Side-chain choices in a minibinder against the toxin RelE

The binder covers a mostly helical surface of the addiction module toxin RelE from an unclassified Candidatus Melainabacteria. This surface runs from a pair of lysines, across a hydrophobic middle, to a histidine, with a loop tyrosine alongside. All structures and binding effects here come from computation, and none has been measured.

Target sequence: MNWQIIDYKFKKEIDNLPVQCKKKYAVFKYISEHSGLKGIGGYPGFKLEQLKGNLKGVYSVRLNIAYRVLFIVNEEKKLIEIYEVSKHEYNQ

Starting minibinder, 89 residues: DEELEREERAARRKFLREMERFARLFGNSSAVRFLEENPGVGEAGFRRVIRRVRRFEDYEDLVDALRFIYKAYTQKLREIRRRHRRRRR

Modelled complex:
């Protein structure tokens, strides 16, 4: 059974990604659509993490050293909703 | 068996198109040409495409996508063959 990825709210952010990140996002979306969170976990290059604190319940994958995709998972409905697509700059 | 062959051909066609989609996305014209010229390629052909891609820039993400597609294809084949065995009984 396929998963649905809800990412329409972030079309601009996705379109503005570096080319390599756009390619990796396409891979993320494809794997997630077919296998959900479990599928993504099988590919270490995504560095799948579950966030803590005020973002508890949110997951993160890396598109490269700088870019992250945050998303929420609804296992019951087989939905992944994109929460954030952003460049993670160290302000340090 | 005609029905089995039809289902296997449909699955092969679907997953070859998905591999071609990612090969085009990554700009891998060699992989695209191979897939277009070999629409009847089976499991061994899928593996050959993956090996060829390893020679190109950004190959790890493309290889991951193609390996995922290959696993999905083999899983679909097993499902088709399992269902077909039940029908014959």
């Amino acid at each position: 059974m396929n998963w649905q990825i809800i990412d329409y709210k972030f079309k601009k952010e996705i379109d503005n990604l570096p080319v390599q990140c756009k390619k990796k996002y396409a891979v993320f979306k494809y794997i997630s659509e077919h296998s959900g969170l479990k599928g993504i976990g099988g590919y270490p290059g995504f560095k799948l993490e579950q966030l803590k604190g005020n973002l508890k319940g949110v997951y993160s994958v890396r598109l490269n050293i700088a870019y992250r995709v945050l998303f929420i998972v609804n296992e019951e409905k087989k939905l992944i909703e994109i929460y954030e697509v952003s460049k993670h700059e160290y302000n340090q | 068996d005609e029905e089995l062959e039809r289902e296997e051909r449909a699955a092969r066609r679907k997953f070859l198109r998905e591999m071609e989609r990612f090969a085009r996305l990554f700009g891998n014209s060699s992989a695209v040409r191979f897939l277009e010229e070999n629409p009847g390629v089976g499991e061994a052909g899928f593996r050959r495409v993956i090996r060829r891609v390893r020679r190109f820039e950004d190959y790890e993400d493309l290889v991951d996508a193609l390996r995922f597609i290959y696993k999905a294809y083999t899983q679909k084949l097993r499902e088709i063959r399992r269902r077909h065995r039940r029908r014959r009984r």

On the target, the lysines are K23 and K24, the middle consists of A26, V27, Y30 and I31, the histidine is H34 and the loop tyrosine is Y43. The binder faces them with helices 1 and 4. Every substitution is in the binder, and each mutant is built on and compared with the current lead, initially the starting design.

The first mutant combines E18F and L25K in helix 1. E18 hydrogen-bonds to and rests against target Y30, while L25 lies against target K23. Judged against the current lead, its predicted hold is far looser, and no reliable bound arrangement emerges. Phenylalanine cannot keep the hydrogen bond, and lysine puts a positive charge beside another, so either could be responsible.

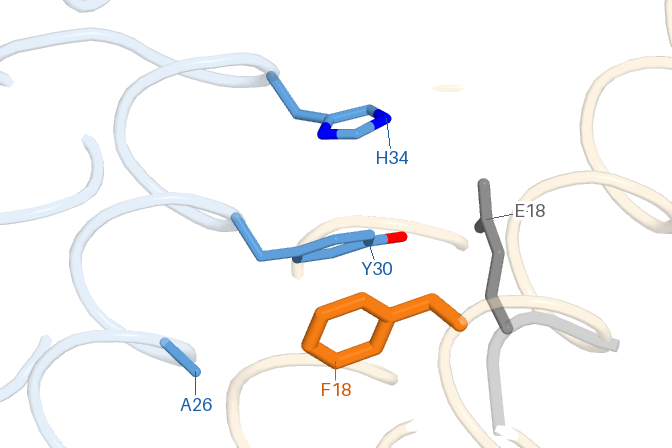
E18F near target A26, Y30 and H34, with the old side chain in gray, the new one in orange and target residues in blue. Only one of the repeated predictions is pictured each time, with dashes for its possible hydrogen bonds; the discussion ignores those that don't recur across predictions.

F22L and L25R also sit in helix 1, where F22 covers target A26, V27 and Y30 and L25 meets target K23. If you make both, predicted binding drops sharply, and the model cannot place the binder with confidence. Leucine probably covers less of the hydrophobic patch than the ring does. This mutant also shares with the previous one a positive charge at 25, which is suspect but never tested alone.

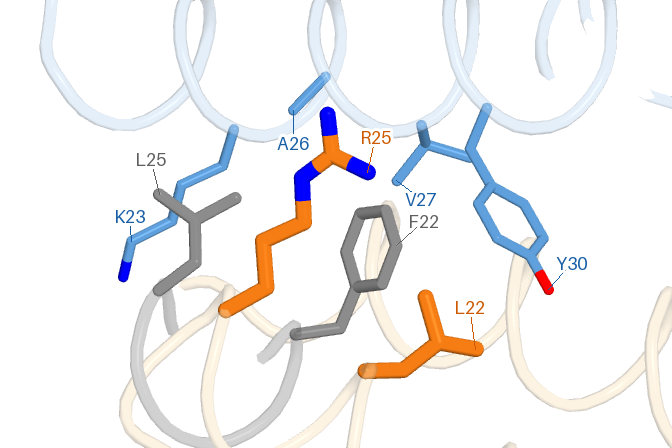
F22L and L25R with target K23, A26, V27 and Y30.

R67Y changes a helix 4 arginine that only grazes target Y43. The prediction is that it leaves the binder binding less tightly. The tyrosine makes equally little contact, so the interface offers no explanation for the loss.

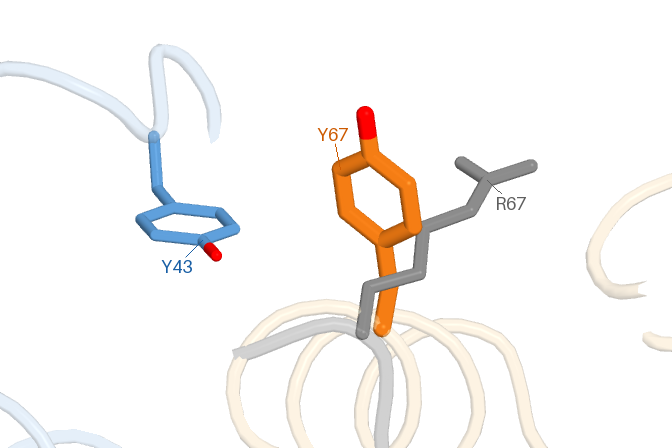
R67Y beside target Y43.

Next, E18D shortens the acid that hydrogen-bonds to target Y30, and D58E lengthens a loop residue with no stable target contact. Against the current lead, the modelled hold is firmer, and this mutant takes over. D18 keeps both the hydrogen bond and the packing with Y30, while E58 just brushes target Q20. A shorter acid may make the same bond with less flexibility to give up, though the two substitutions cannot be credited separately.

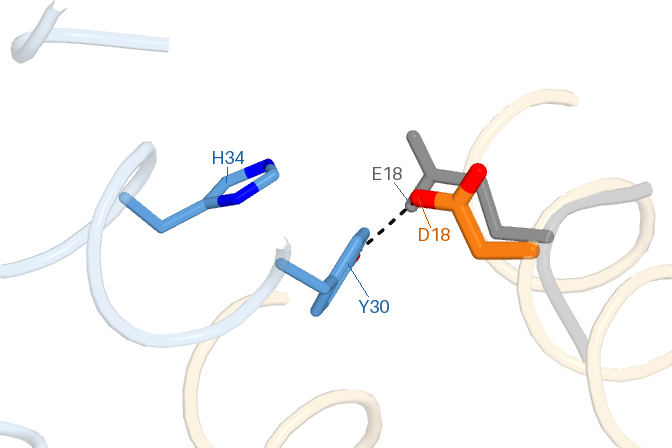
E18D with target Y30 and H34.

A72D puts an acid on helix 4, in place of an alanine that has no lasting contact with the target. Make this substitution and predicted binding goes up, so it joins the current lead. D72 itself only skims target H34, but binder K14 gains a hydrogen bond to target Y30. The benefit may be indirect, with the new negative charge helping to position that lysine.

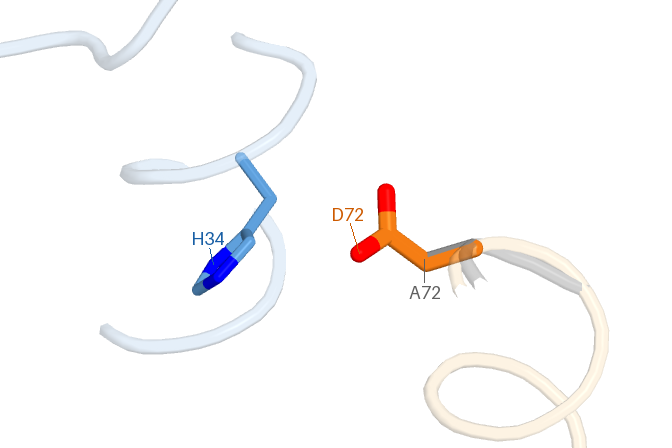
A72D near target H34.

A65F enlarges a helix 4 alanine that sits against target V27. It is expected to leave the binder binding far less tightly. F65 reaches target V27, Y30 and I31, but binder F68 loses its packing with target Y30 and H34, and binder D64 comes away from target Y43. The ring probably acts as a wedge, gaining contacts at its neighbors' expense.

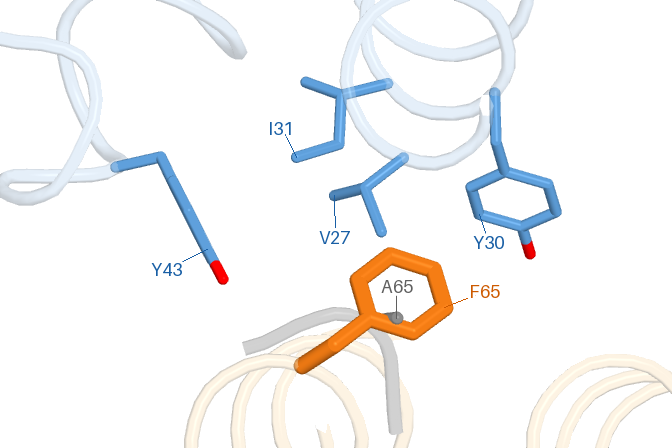
A65F among target V27, Y30, I31 and Y43.

E57P, D64G and K71R arrive together. D64 in helix 4 leans on target Y43, while E57 in a loop and K71 in helix 4 have no regular target partner. Compared with the current lead, the computed hold is firmer, and all three are carried forward. P57 and R71 remain out of steady contact, and G64 scarcely meets Y43. That tyrosine loses its packing and backbone hydrogen bond with binder F68, and forms hydrogen bonds with binder E60 (through the backbone) and D61. Removing the side chain at 64 may let it settle differently, and proline may stiffen the loop, but neither effect is isolated.

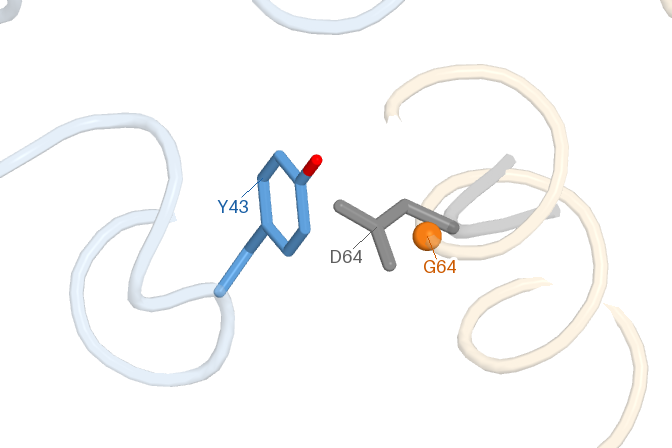
D64G next to target Y43.

Another mutant carries D18A, E60R and F68L. D18 hydrogen-bonds to target Y30, E60 has the backbone hydrogen bond with target Y43, and F68 spreads over target Y30, I31, H34 and S35. With these substitutions, predicted binding falls steeply. A18 has no stable contact, R60 hardly reaches Y43, and L68 packs only against I31. Binder K14 also loses a hydrogen bond to target H34. Leucine looks too small to stand in for the ring, although the losses at the other positions could matter as much.

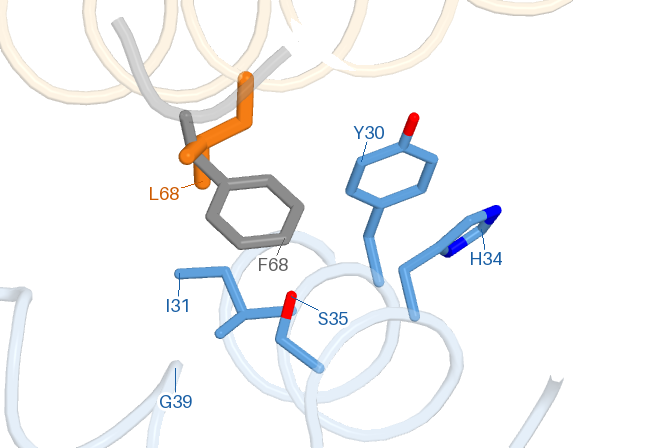
F68L with target Y30, I31, H34, S35 and G39.

I50A trims an isoleucine in helix 3 that makes no sustained contact with the target. In the model, this leaves the binder binding much less tightly. A50 makes no such contact either, yet the backbone hydrogen bond between binder E60 and target Y43 disappears. I50 plausibly supports the binder's own fold, so that removing its bulk shifts helix 4.

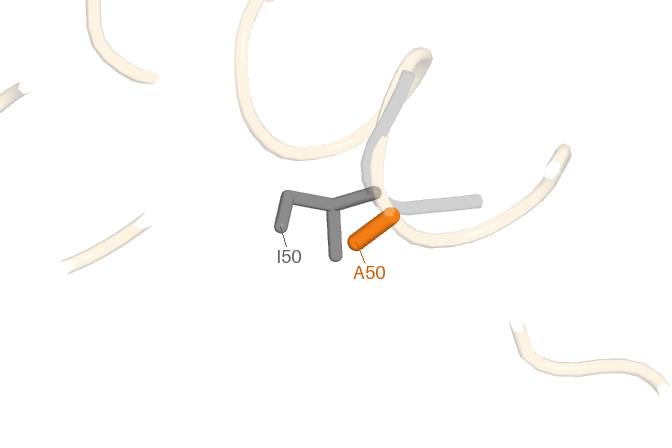
I50A, with no target residue close enough to be drawn.

D61E adds one methylene to a helix 4 aspartate that packs against target K24, forms a salt bridge with it and hydrogen-bonds to target Y43. Set against the current lead, the predicted hold is far looser. E61 retains the packing and the hydrogen bond, but the salt bridge is gone, as is the backbone bond from binder E60 to Y43. A new backbone bond between binder A65 and Y43, and packing of binder D72 on target H34, do not compensate. Charge alone seems insufficient here, since the acid also needs the right reach.

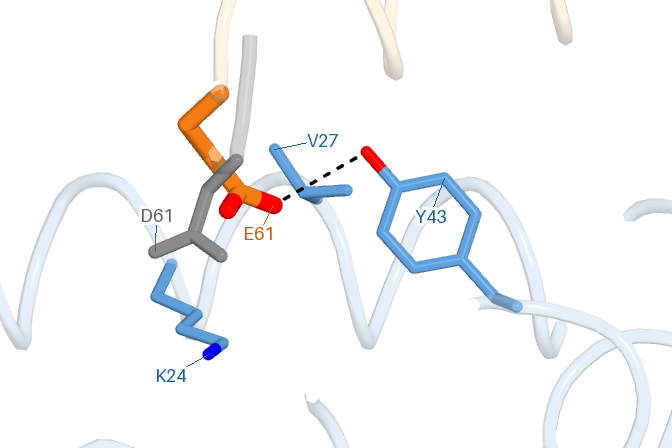
D61E with target K24, V27 and Y43.

E58D, E60S and D61K alter neighboring acids. E58 brushes target Q20, E60 has its backbone bond with target Y43, and D61 engages target K24 and Y43. If you make all three, expected binding goes down heavily, with no dependable complex to inspect. Lysine at 61 would turn a salt bridge into repulsion, which is the likeliest cause, though the other changes may contribute.

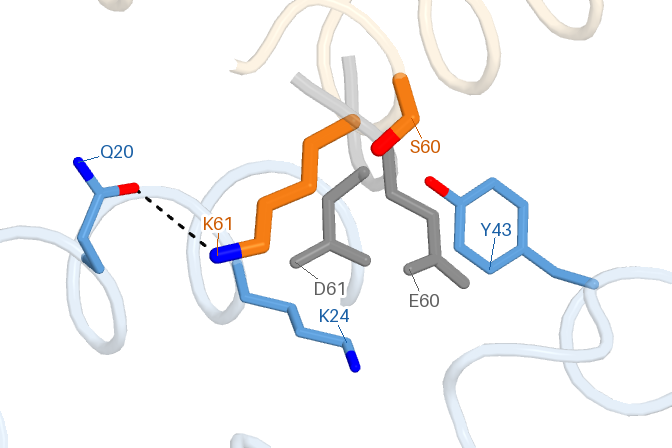
D61K and E60S near target Q20, K24 and Y43.

R21M in helix 1 is combined with I69Y and D72H in helix 4. I69 rests on target Y30, R21 grazes the same ring, and D72 skims target H34. The set is predicted to leave the binder binding far less tightly, and its position on the target becomes uncertain. Tyrosine may crowd Y30, and histidine removes an acid that helped earlier, but the blame cannot be divided.

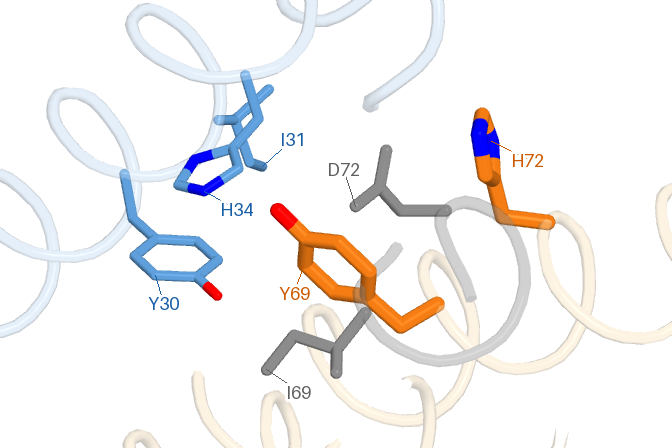
I69Y and D72H with target Y30, I31 and H34.

F46I changes a helix 3 residue with no steady target contact, and its partner A65I replaces the alanine against target V27. Relative to the current lead, the modelled hold is looser. I46 stays clear of the target, while I65 reaches target V27, Y30 and I31. Target Y43 trades its earlier hydrogen bonds with binder E60 and D61 for backbone bonds with D61 and I65. As with phenylalanine, bulk at 65 appears to disturb the surrounding fit, though F46I could also affect the fold.

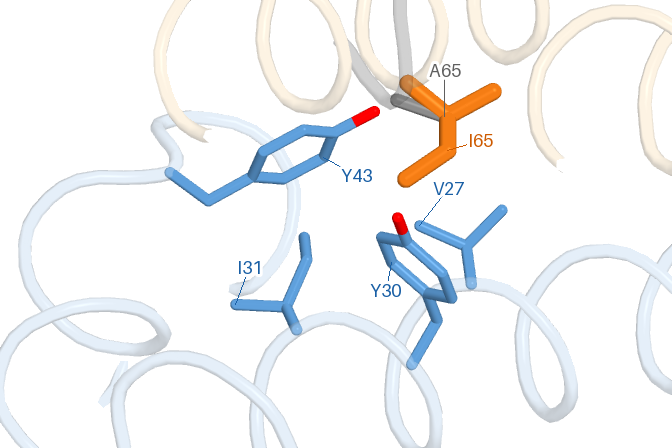
A65I among target V27, Y30, I31 and Y43.

F22W, E60F and I69W each bring in a large aromatic. F22 covers target A26, V27 and Y30, I69 also meets Y30, and E60 has the backbone bond with target Y43. Make these together and computed binding drops a long way, without a trustworthy bound structure. Two tryptophans around Y30 may be more than the space allows, but E60F clouds that reading.

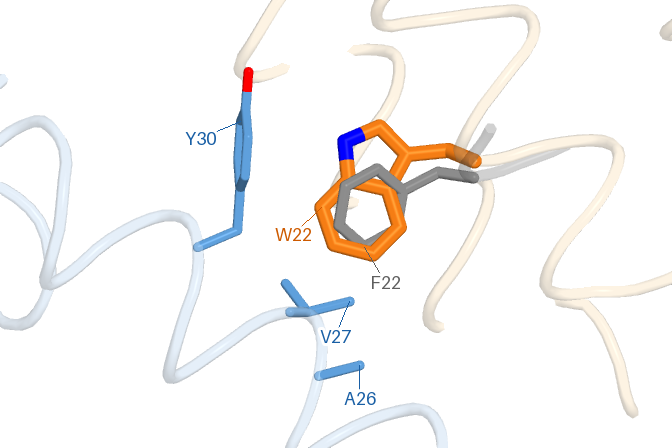
F22W with target A26, V27 and Y30.

S30E changes a serine in the binder's helix 2 that has no consistent target contact. It probably leaves the binder binding about as tightly, going by the prediction, and is not adopted. The glutamate finds no partner on the target either, which suits a position away from the interface.

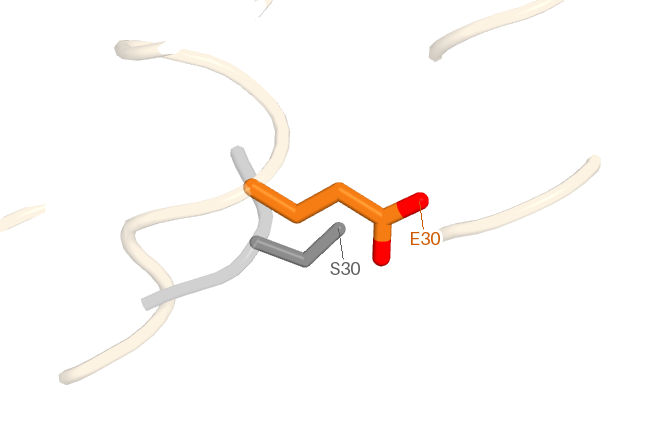
Binder substitution S30E, with no target residue near enough to be drawn.

F26I, D61Y and R71M span helices 1 and 4. F26 lies against target K23 and V27, D61 pairs with target K24 and Y43, and R71 has no stable target contact. Judged against the current lead, the predicted hold is far looser, and no convincing placement is found. Tyrosine cannot form the salt bridge, a shortcoming common to every replacement tried at 61, and losing the ring at 26 may add to the cost.

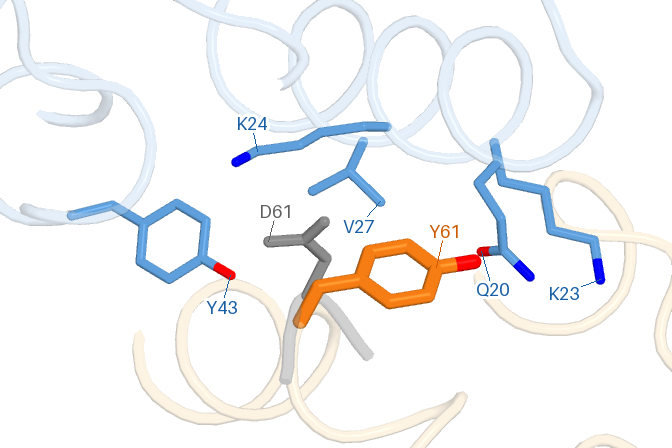
D61Y with target Q20, K23, K24, V27 and Y43.

The best design overall carries E18D, E57P, D58E, D64G, K71R and A72D. It is predicted to bind far better than the start, and its interface is modelled with confidence.

Final sequence: DEELEREERAARRKFLRDMERFARLFGNSSAVRFLEENPGVGEAGFRRVIRRVRRFPEYEDLVGALRFIYRDYTQKLREIRRRHRRRRR

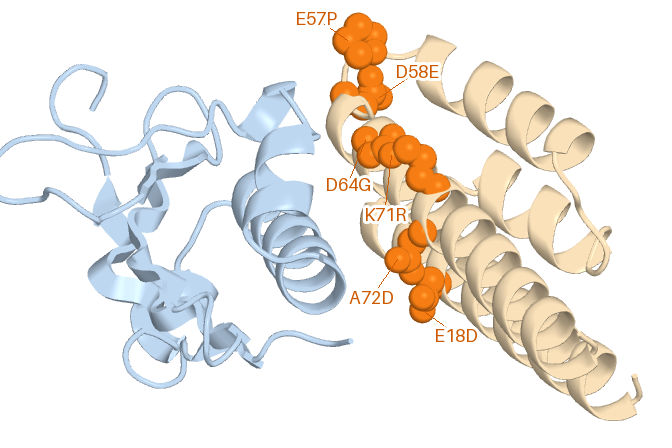
The whole final complex, with the target in pale blue, the binder in pale orange and side chains that differ from the start as orange spheres.

For this target, the predictions favor a close-fitting hydrophobic center with polar contacts at its edges. Binder F22, F26, F68 and I69 cover the surface around target V27, Y30 and I31, and L25 lies along target K23, although these positions were changed only in combinations. At the edges, the favored pattern is aspartate at 61 for target K24 and Y43, aspartate at 18 for target Y30, lysine at 14 for target Y30 and H34, and aspartate at 72 nearby. Alanine suits 65, and glycine at 64 accompanies the backbone bond between binder E60 and target Y43. The predictions argue against bulk at 65, a longer or non-acidic residue at 61, tyrosine at 67 and trimming I50, and more tentatively against positive charge facing the target's lysines or larger rings crowding its Y30.